Target sequence, a nucleotidyltransferase from Actinomycetota: MAARPDLRSIVERNRMEILDLVRRHRGRSIAVFGSVARGEATLDSDIDFLVEFESSTSLLDLVHLEAALAELLGVDVDVVSEGALLDRDAEIRNDAIKL

Starting sequence, an 87-residue minibinder: SAEAEAAALLEDIIRDVARWKAAIESGETPLAELKRMRAELMDQFDELQDVIDRMPADSPKRAELQESSNDQLLVYRELRKQVTRLQ

The site centres on a target helix that exposes hydrophobic Leu59, Leu60 and Val63 beside His64. Nearby, the target's Glu66, Asp76 and Asp78 form an acidic patch. The starting binder covers the hydrophobic residues with helices 2 and 3 and reaches the acids through Arg77, Arg80 and Thr84. All structures here are computed rather than measured, and every effect on binding is a judgement drawn from how a structure prediction model rates the interface.

## Design 1

What do M42W, L73F and Y76L do to the starting binder?

Together they are predicted to destabilize the complex. The binder's Met42 (helix 2) and Tyr76 (helix 3) originally touch target Val63, while Leu73 meets target Leu59. The reshaped side chains may fit this patch poorly, but the variant cannot be placed reliably. The start remains the running best.

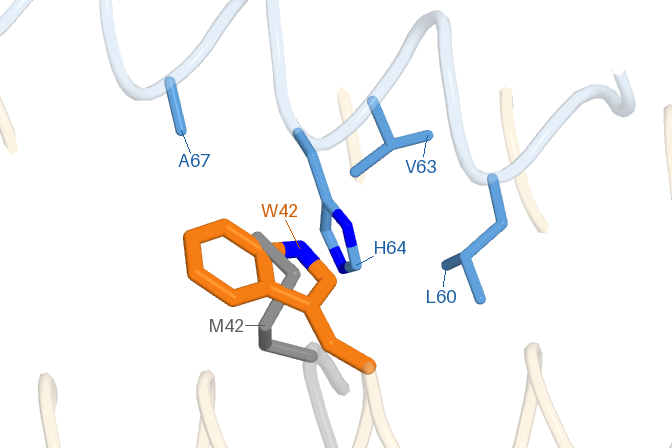
M42W with target Leu60, Val63, His64 and Ala67, showing the old side chain in gray, the new in orange and the target's residues in blue. These views use one predicted model apiece and draw its polar contacts as dashes; some don't hold up in repeat predictions, and the text doesn't count them.

## Design 2

How does D46F, on helix 2, fare?

The prediction is a less stable complex, so the mutation is dropped. Binder Asp46 hydrogen-bonds to target His64, which phenylalanine cannot do. That loss is a plausible cause, although the ring's position is uncertain.

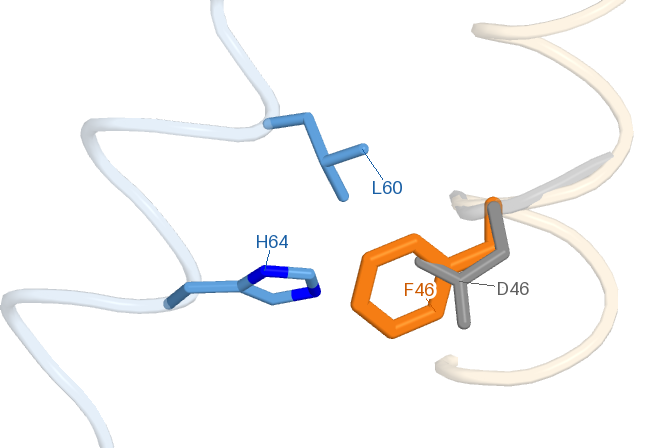
D46F laid onto the earlier pose, with target Leu60 and His64.

## Design 3

What follows from L73P, in helix 3?

It is predicted to stabilize the complex greatly, and this design becomes the running best. Proline keeps leucine's contact with target Leu59, which binder Asn70 and Leu74 now also touch, and binder Arg77 gains target Val63. In exchange, the binder loses Phe45's contact with target Val63, Arg80's salt bridge to target Asp78 and Thr84's hydrogen bond to target Asp76. Proline usually strains a helix, but here it may let its neighbours settle around Leu59.

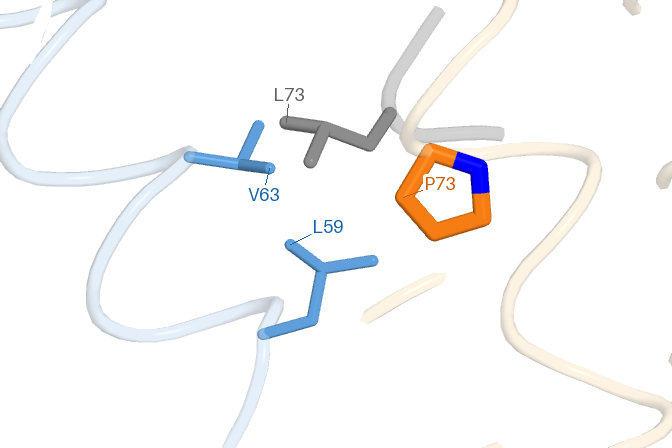
L73P with target Leu59 and Val63, the old binder laid onto the new pose.

## Design 4

What happens when D12A and D71E accompany the reversal P73L?

The trio is predicted to stabilize the complex and is carried forward. Where proline touches only target Leu59, the restored Leu73 also reaches Leu60 and Val63, though binder Phase45 slips from Leu60. Binder positions 12 (helix 1) and 71 (helix 3) make no lasting target contact before or after. Leucine reaches further than it does in the start, so its value seems to depend on its surroundings. No single mutation can take the credit.

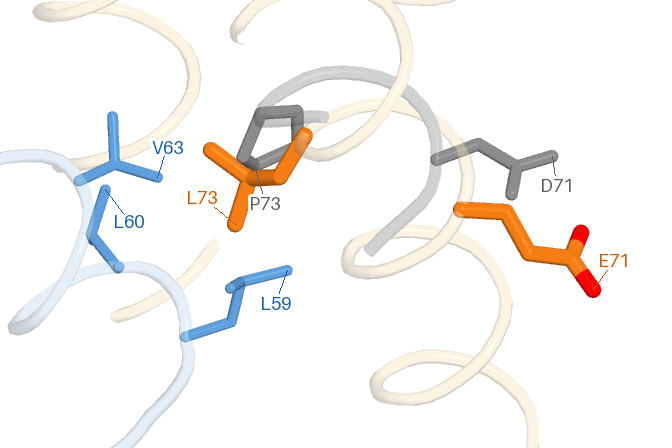
P73L and D71E with target Leu59, Leu60 and Val63.

## Design 5

How do F45Y, Q49I, N70F and R77Q compare with the running best?

They are predicted to destabilize the complex severely and are discarded. Binder Arg77 lies against target Val63, forms salt bridges with Glu66 and Asp78, and hydrogen-bonds to the Val79 backbone. Neutral glutamine cannot replace those bridges. However, the other mutations alter residues facing target Leu59 and Leu60, and no dependable pose emerges to separate the causes.

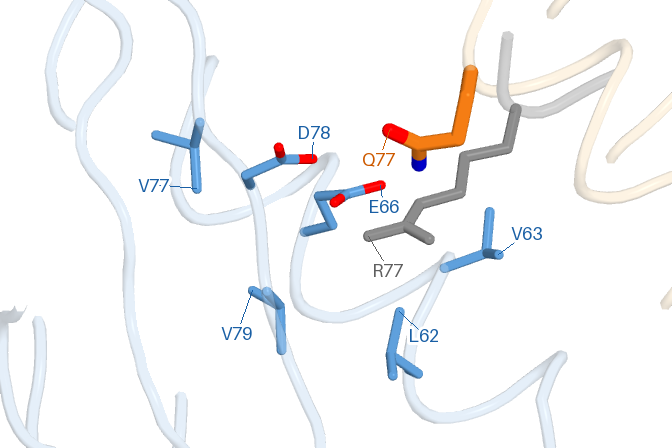
R77Q laid onto the earlier pose, with target Val63, Glu66, Asp78 and Val79.

## Design 6

What is the effect of M42S, D46L, K81R and T84R?

A much less stable complex is predicted. In the running best, Met42 and Asp46 both engage target His64, Lys81 pairs with target Glu66 and Asp78, and Thr84 touches target Asp76. The new contacts are uncertain, but shortening one partner of His64 and making the other nonpolar could contribute.

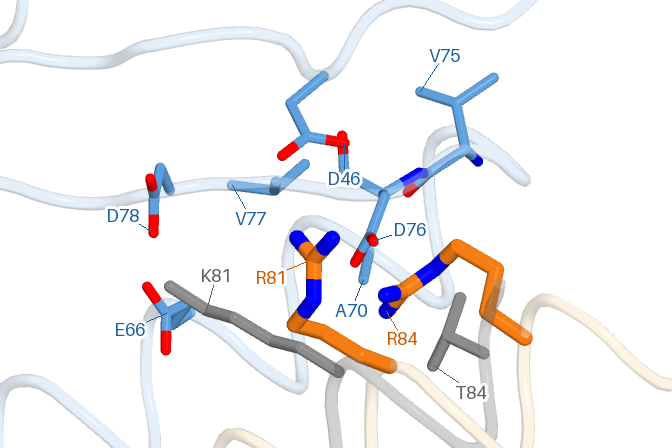
T84R and K81R laid onto the earlier pose, with target Asp46, Glu66, Asp76 and Asp78.

## Design 7

What if helix 3 takes L74R, Y76F, R77P and K81E?

This set is predicted to destabilize the complex strongly. The binder shifts: Phe76 retains target Val63, but Arg74 gives up target Leu59 and Thr84 leaves target Asp76. Pro77 only grazes target Glu66, and Glu81 brings a negative charge close to Asp76. Trading salt bridges for repulsion probably accounts for part of the loss.

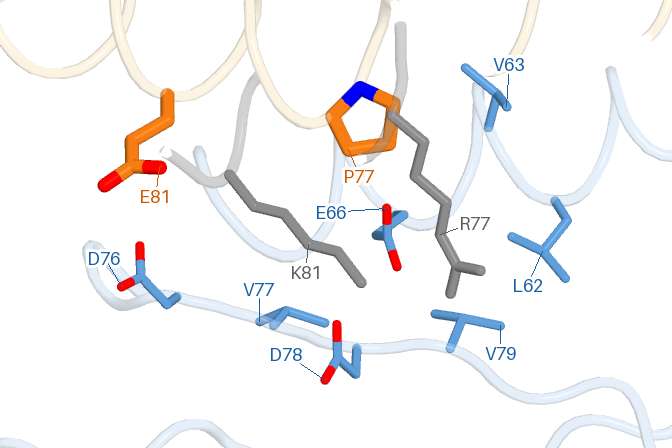
R77P and K81E with target Glu66, Asp76 and Asp78.

## Design 8

What does E28R, in a binder loop, do?

It is predicted to destabilize the complex greatly. Neither side chain has a persistent target contact, yet the pose moves. Binder Phase45 gains target Leu60 and Val63, while Met42, Leu73 and Leu74 lose target His64, Leu60 and Leu59, respectively. The contacts do not explain why this charge reversal has such an effect.

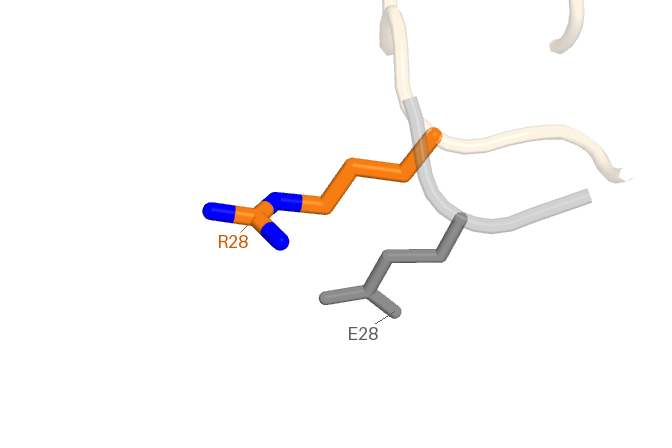
E28R, the old binder laid onto the new pose, with no target residue near enough to draw.

## Design 9

Where do F45W, L74M, Y76R and R77S lead?

They lead to a large predicted destabilization. In the running best, Phe45 skims target Leu60, Leu74 meets target Leu59 and Tyr76 covers target Val63. The variant has no trustworthy placement, but Arg76 would put charge by a hydrophobic surface, and Ser77 could not keep arginine's bridges to target Glu66 and Asp78.

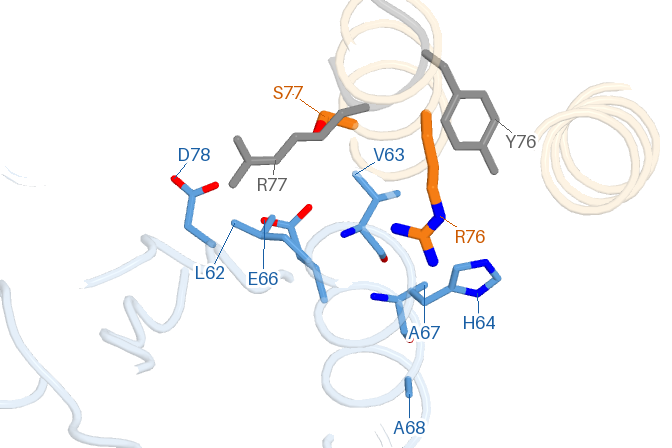
R77S and Y76R laid onto the earlier pose, with target Val63, Glu66 and Asp78.

## Design 10

How does the complex respond to F45A, L73F and R77P?

It is predicted to be far less stable. The binder adopts a different pose, with Ala45 against target Leu59 and Leu60. Phe73 keeps target Leu59 but trades Leu60 and Val63 for the target's Ser58, Leu62 and Ser81. Pro77 holds none of arginine's contacts, and the new packing apparently cannot compensate.

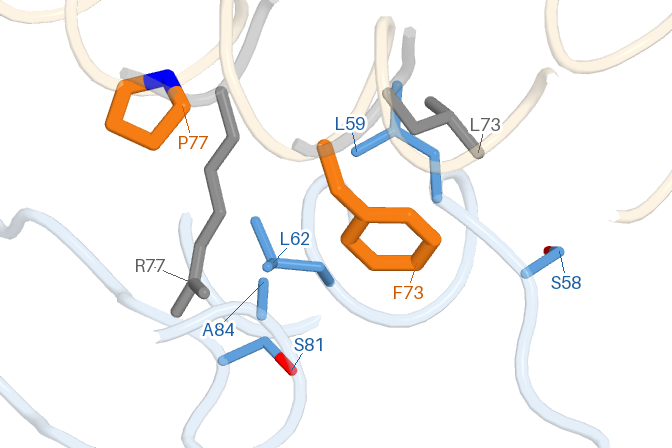
L73F and R77P with target Ser58, Leu59, Leu62 and Ser81, the old binder laid onto the new pose.

## Design 11

What comes of T84I, near the end of helix 3?

The mutation is predicted to destabilize the complex sharply, leaving design 4 as the running best. Like threonine, isoleucine touches target Asp76, but the binder shifts. Its Arg80 gains a salt bridge to Asp76 and a hydrogen bond to the target's Val77 backbone, and its Phase45 gains target Val63. Meanwhile, binder Met42, Leu73 and Leu74 lose the same contacts as in design 8, which may outweigh those gains.

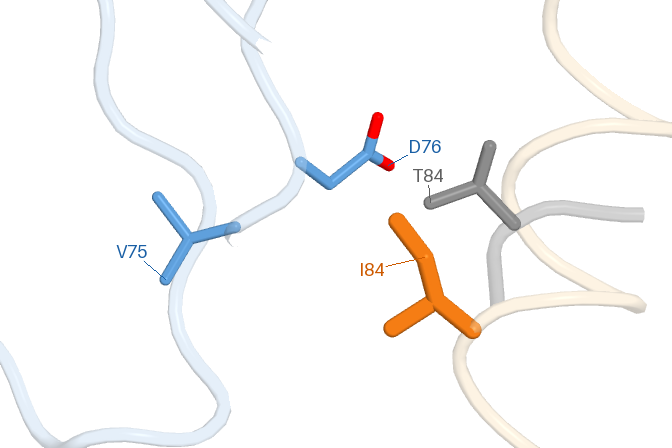
T84I with target Val75 and Asp76.

## Design 12

What do Q49I, L73V, R77E and K81E do together?

Strong destabilization is predicted. Binder Arg77 and Lys81 both pair with target Glu66 and Asp78, so glutamates would probably be repelled. The other mutations alter Gln49, which touches target Leu60, and shorten Leu73 over the hydrophobic patch. The resulting arrangement is too uncertain to read.

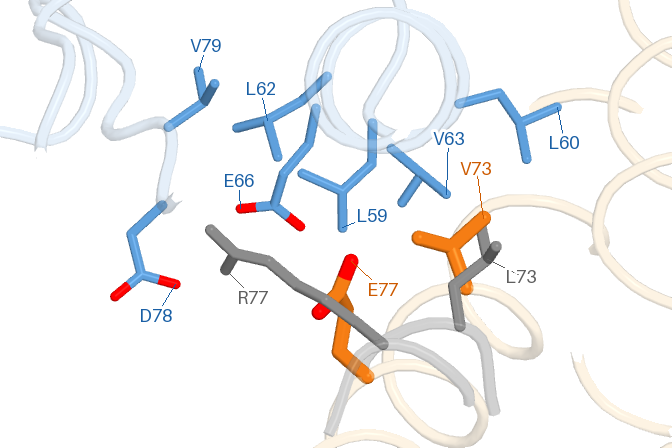
R77E and L73V with target Leu59, Leu60, Val63, Glu66 and Asp78.

## Design 13

How does a design with F45K, D46Y and L74M fare?

These mutations are predicted to destabilize the complex greatly, and no reliable pose is found. Binder Lys45 would place a charge near target Leu60, Tyr46 replaces the aspartate bonded to target His64, and Met74 changes a partner of target Leu59. Any of them could contribute.

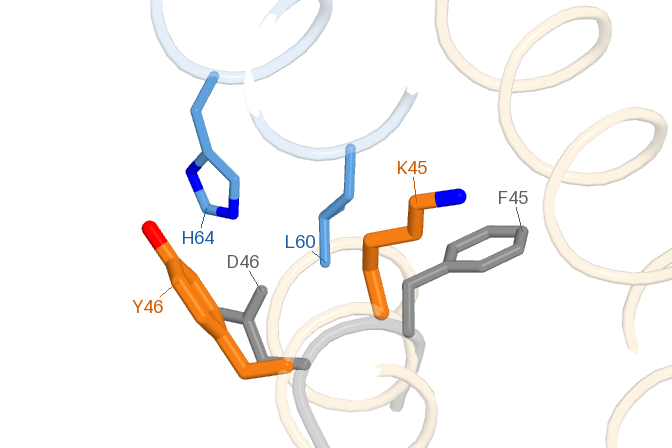
D46Y and F45K laid onto the earlier pose, with target Leu60 and His64.

## Design 14

What is the result of R80P, in helix 3?

The complex is predicted to lose stability. Binder Arg80 forms a salt bridge with target Glu66 and rests against Ala67, whereas proline holds no steady contact. Binder Phase45 regains target Leu60, but that seems insufficient to offset the missing charge and any strain on the helix.

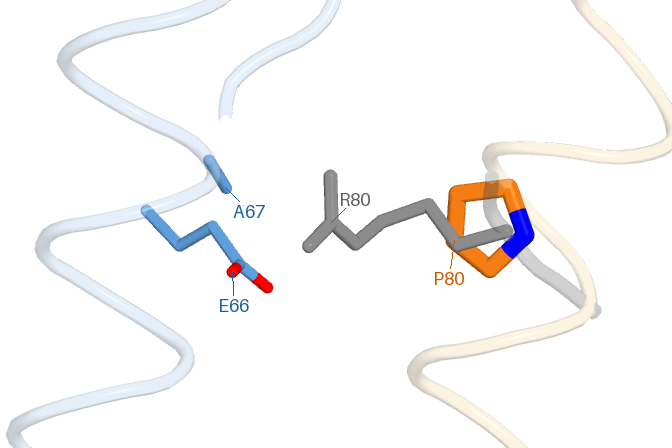
R80P with target Glu66 and Ala67.

## Design 15

And what of K81S, one residue along?

It is predicted to destabilize the complex severely. Serine is short and neutral, so it cannot reproduce lysine's salt bridges to target Glu66 and Asp78. Although the variant's pose is unresolved, this lone mutation suggests that positive charge at binder position 81 matters.

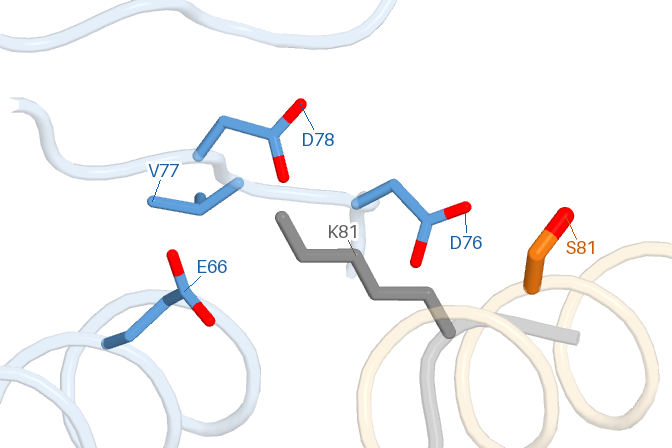
K81S with target Glu66, Asp76, Val77 and Asp78.

## Design 16

What happens when A2L, I14T, L41A and T84I come together?

They are predicted to stabilize the complex, giving a new running best. Ile84 keeps threonine's contact with target Asp76 and adds Val75, a suitable nonpolar partner. Binder Phase45 now spans target Leu59, Leu60 and Val63, while Leu73, Leu74 and Tyr76 lose target Leu60, Leu59 and Val63, respectively.

Binder positions 2 and 14 (helix 1) and 41 (helix 2) have no lasting target contact in either design. Since T84I alone is strongly unfavorable in the same background, at least one of these companions matters, perhaps by adjusting how the helices sit together.

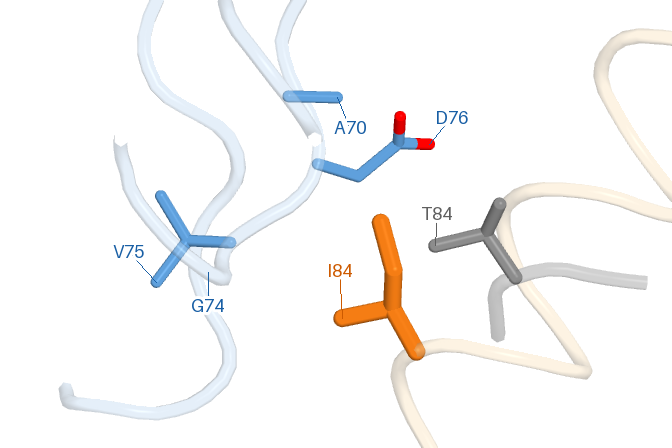
T84I with target Ala70, Gly74, Val75 and Asp76.

## Design 17

How does I84F change this running best?

It is predicted to destabilize the complex and is not kept. Phenylalanine retains isoleucine's contacts with target Val75 and Asp76 and also reaches Ala70 and Gly74. The contacts alone do not explain the result, though the bulkier ring may fit less comfortably against this target loop.

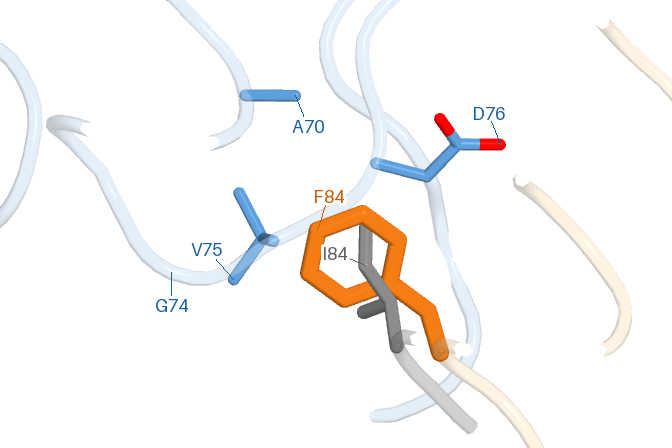
I84F with target Ala70, Gly74, Val75 and Asp76.

## What the target wants

The overall best is design 16, which carries A2L, D12A, I14T, L41A, D71E and T84I. Its interface is modelled with confidence, and its complex is predicted to be far more stable than the starting one.

Final sequence: SLEAEAAALLEAITRDVARWKAAIESGETPLAELKRMRAEAMDQFDELQDVIDRMPADSPKRAELQESSNEQLLVYRELRKQVIRLQ

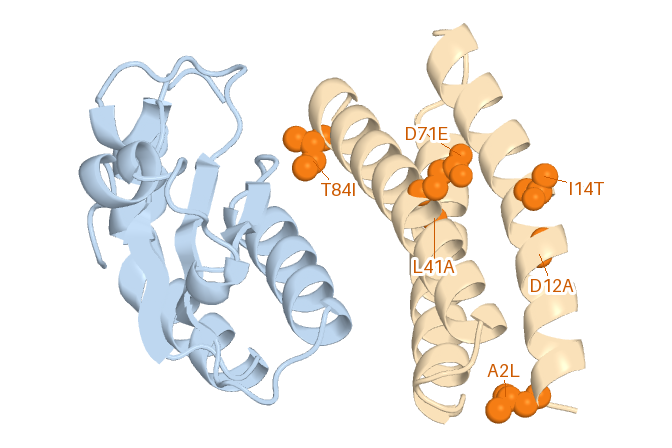
The whole final complex, with the target pale blue, the binder pale orange and the side chains that differ from the start as orange spheres.

The predictions favor nonpolar cover for target Leu59, Leu60 and Val63, supplied by binder Met42, Phe45 and Leu73, with Gln49 alongside. Proline is also accommodated at position 73 in the starting background. At binder position 46, they favor aspartate as a hydrogen-bond partner for target His64.

Opposite the acidic patch, they favor long, positive side chains on helix 3. In the final model, binder Arg77 pairs with target Glu66, binder Arg80 with target Glu66 and Asp76, and binder Lys81 with the target's own Asp46. Single mutations support the roles of positions 80 and 81, whereas the evidence for 77 comes from combinations. At binder position 84, isoleucine against target Val75 and Asp76 is preferred to phenylalanine, but it improves on threonine only with its companion mutations.

The predictions argue against neutralizing or reversing those positive charges, placing proline at 77 or 80, and replacing binder Asp46 with a bulky hydrophobic residue. They also favor judging each mutation within the whole binder, because extra contacts need not help and residues away from the interface can move the outcome in either direction.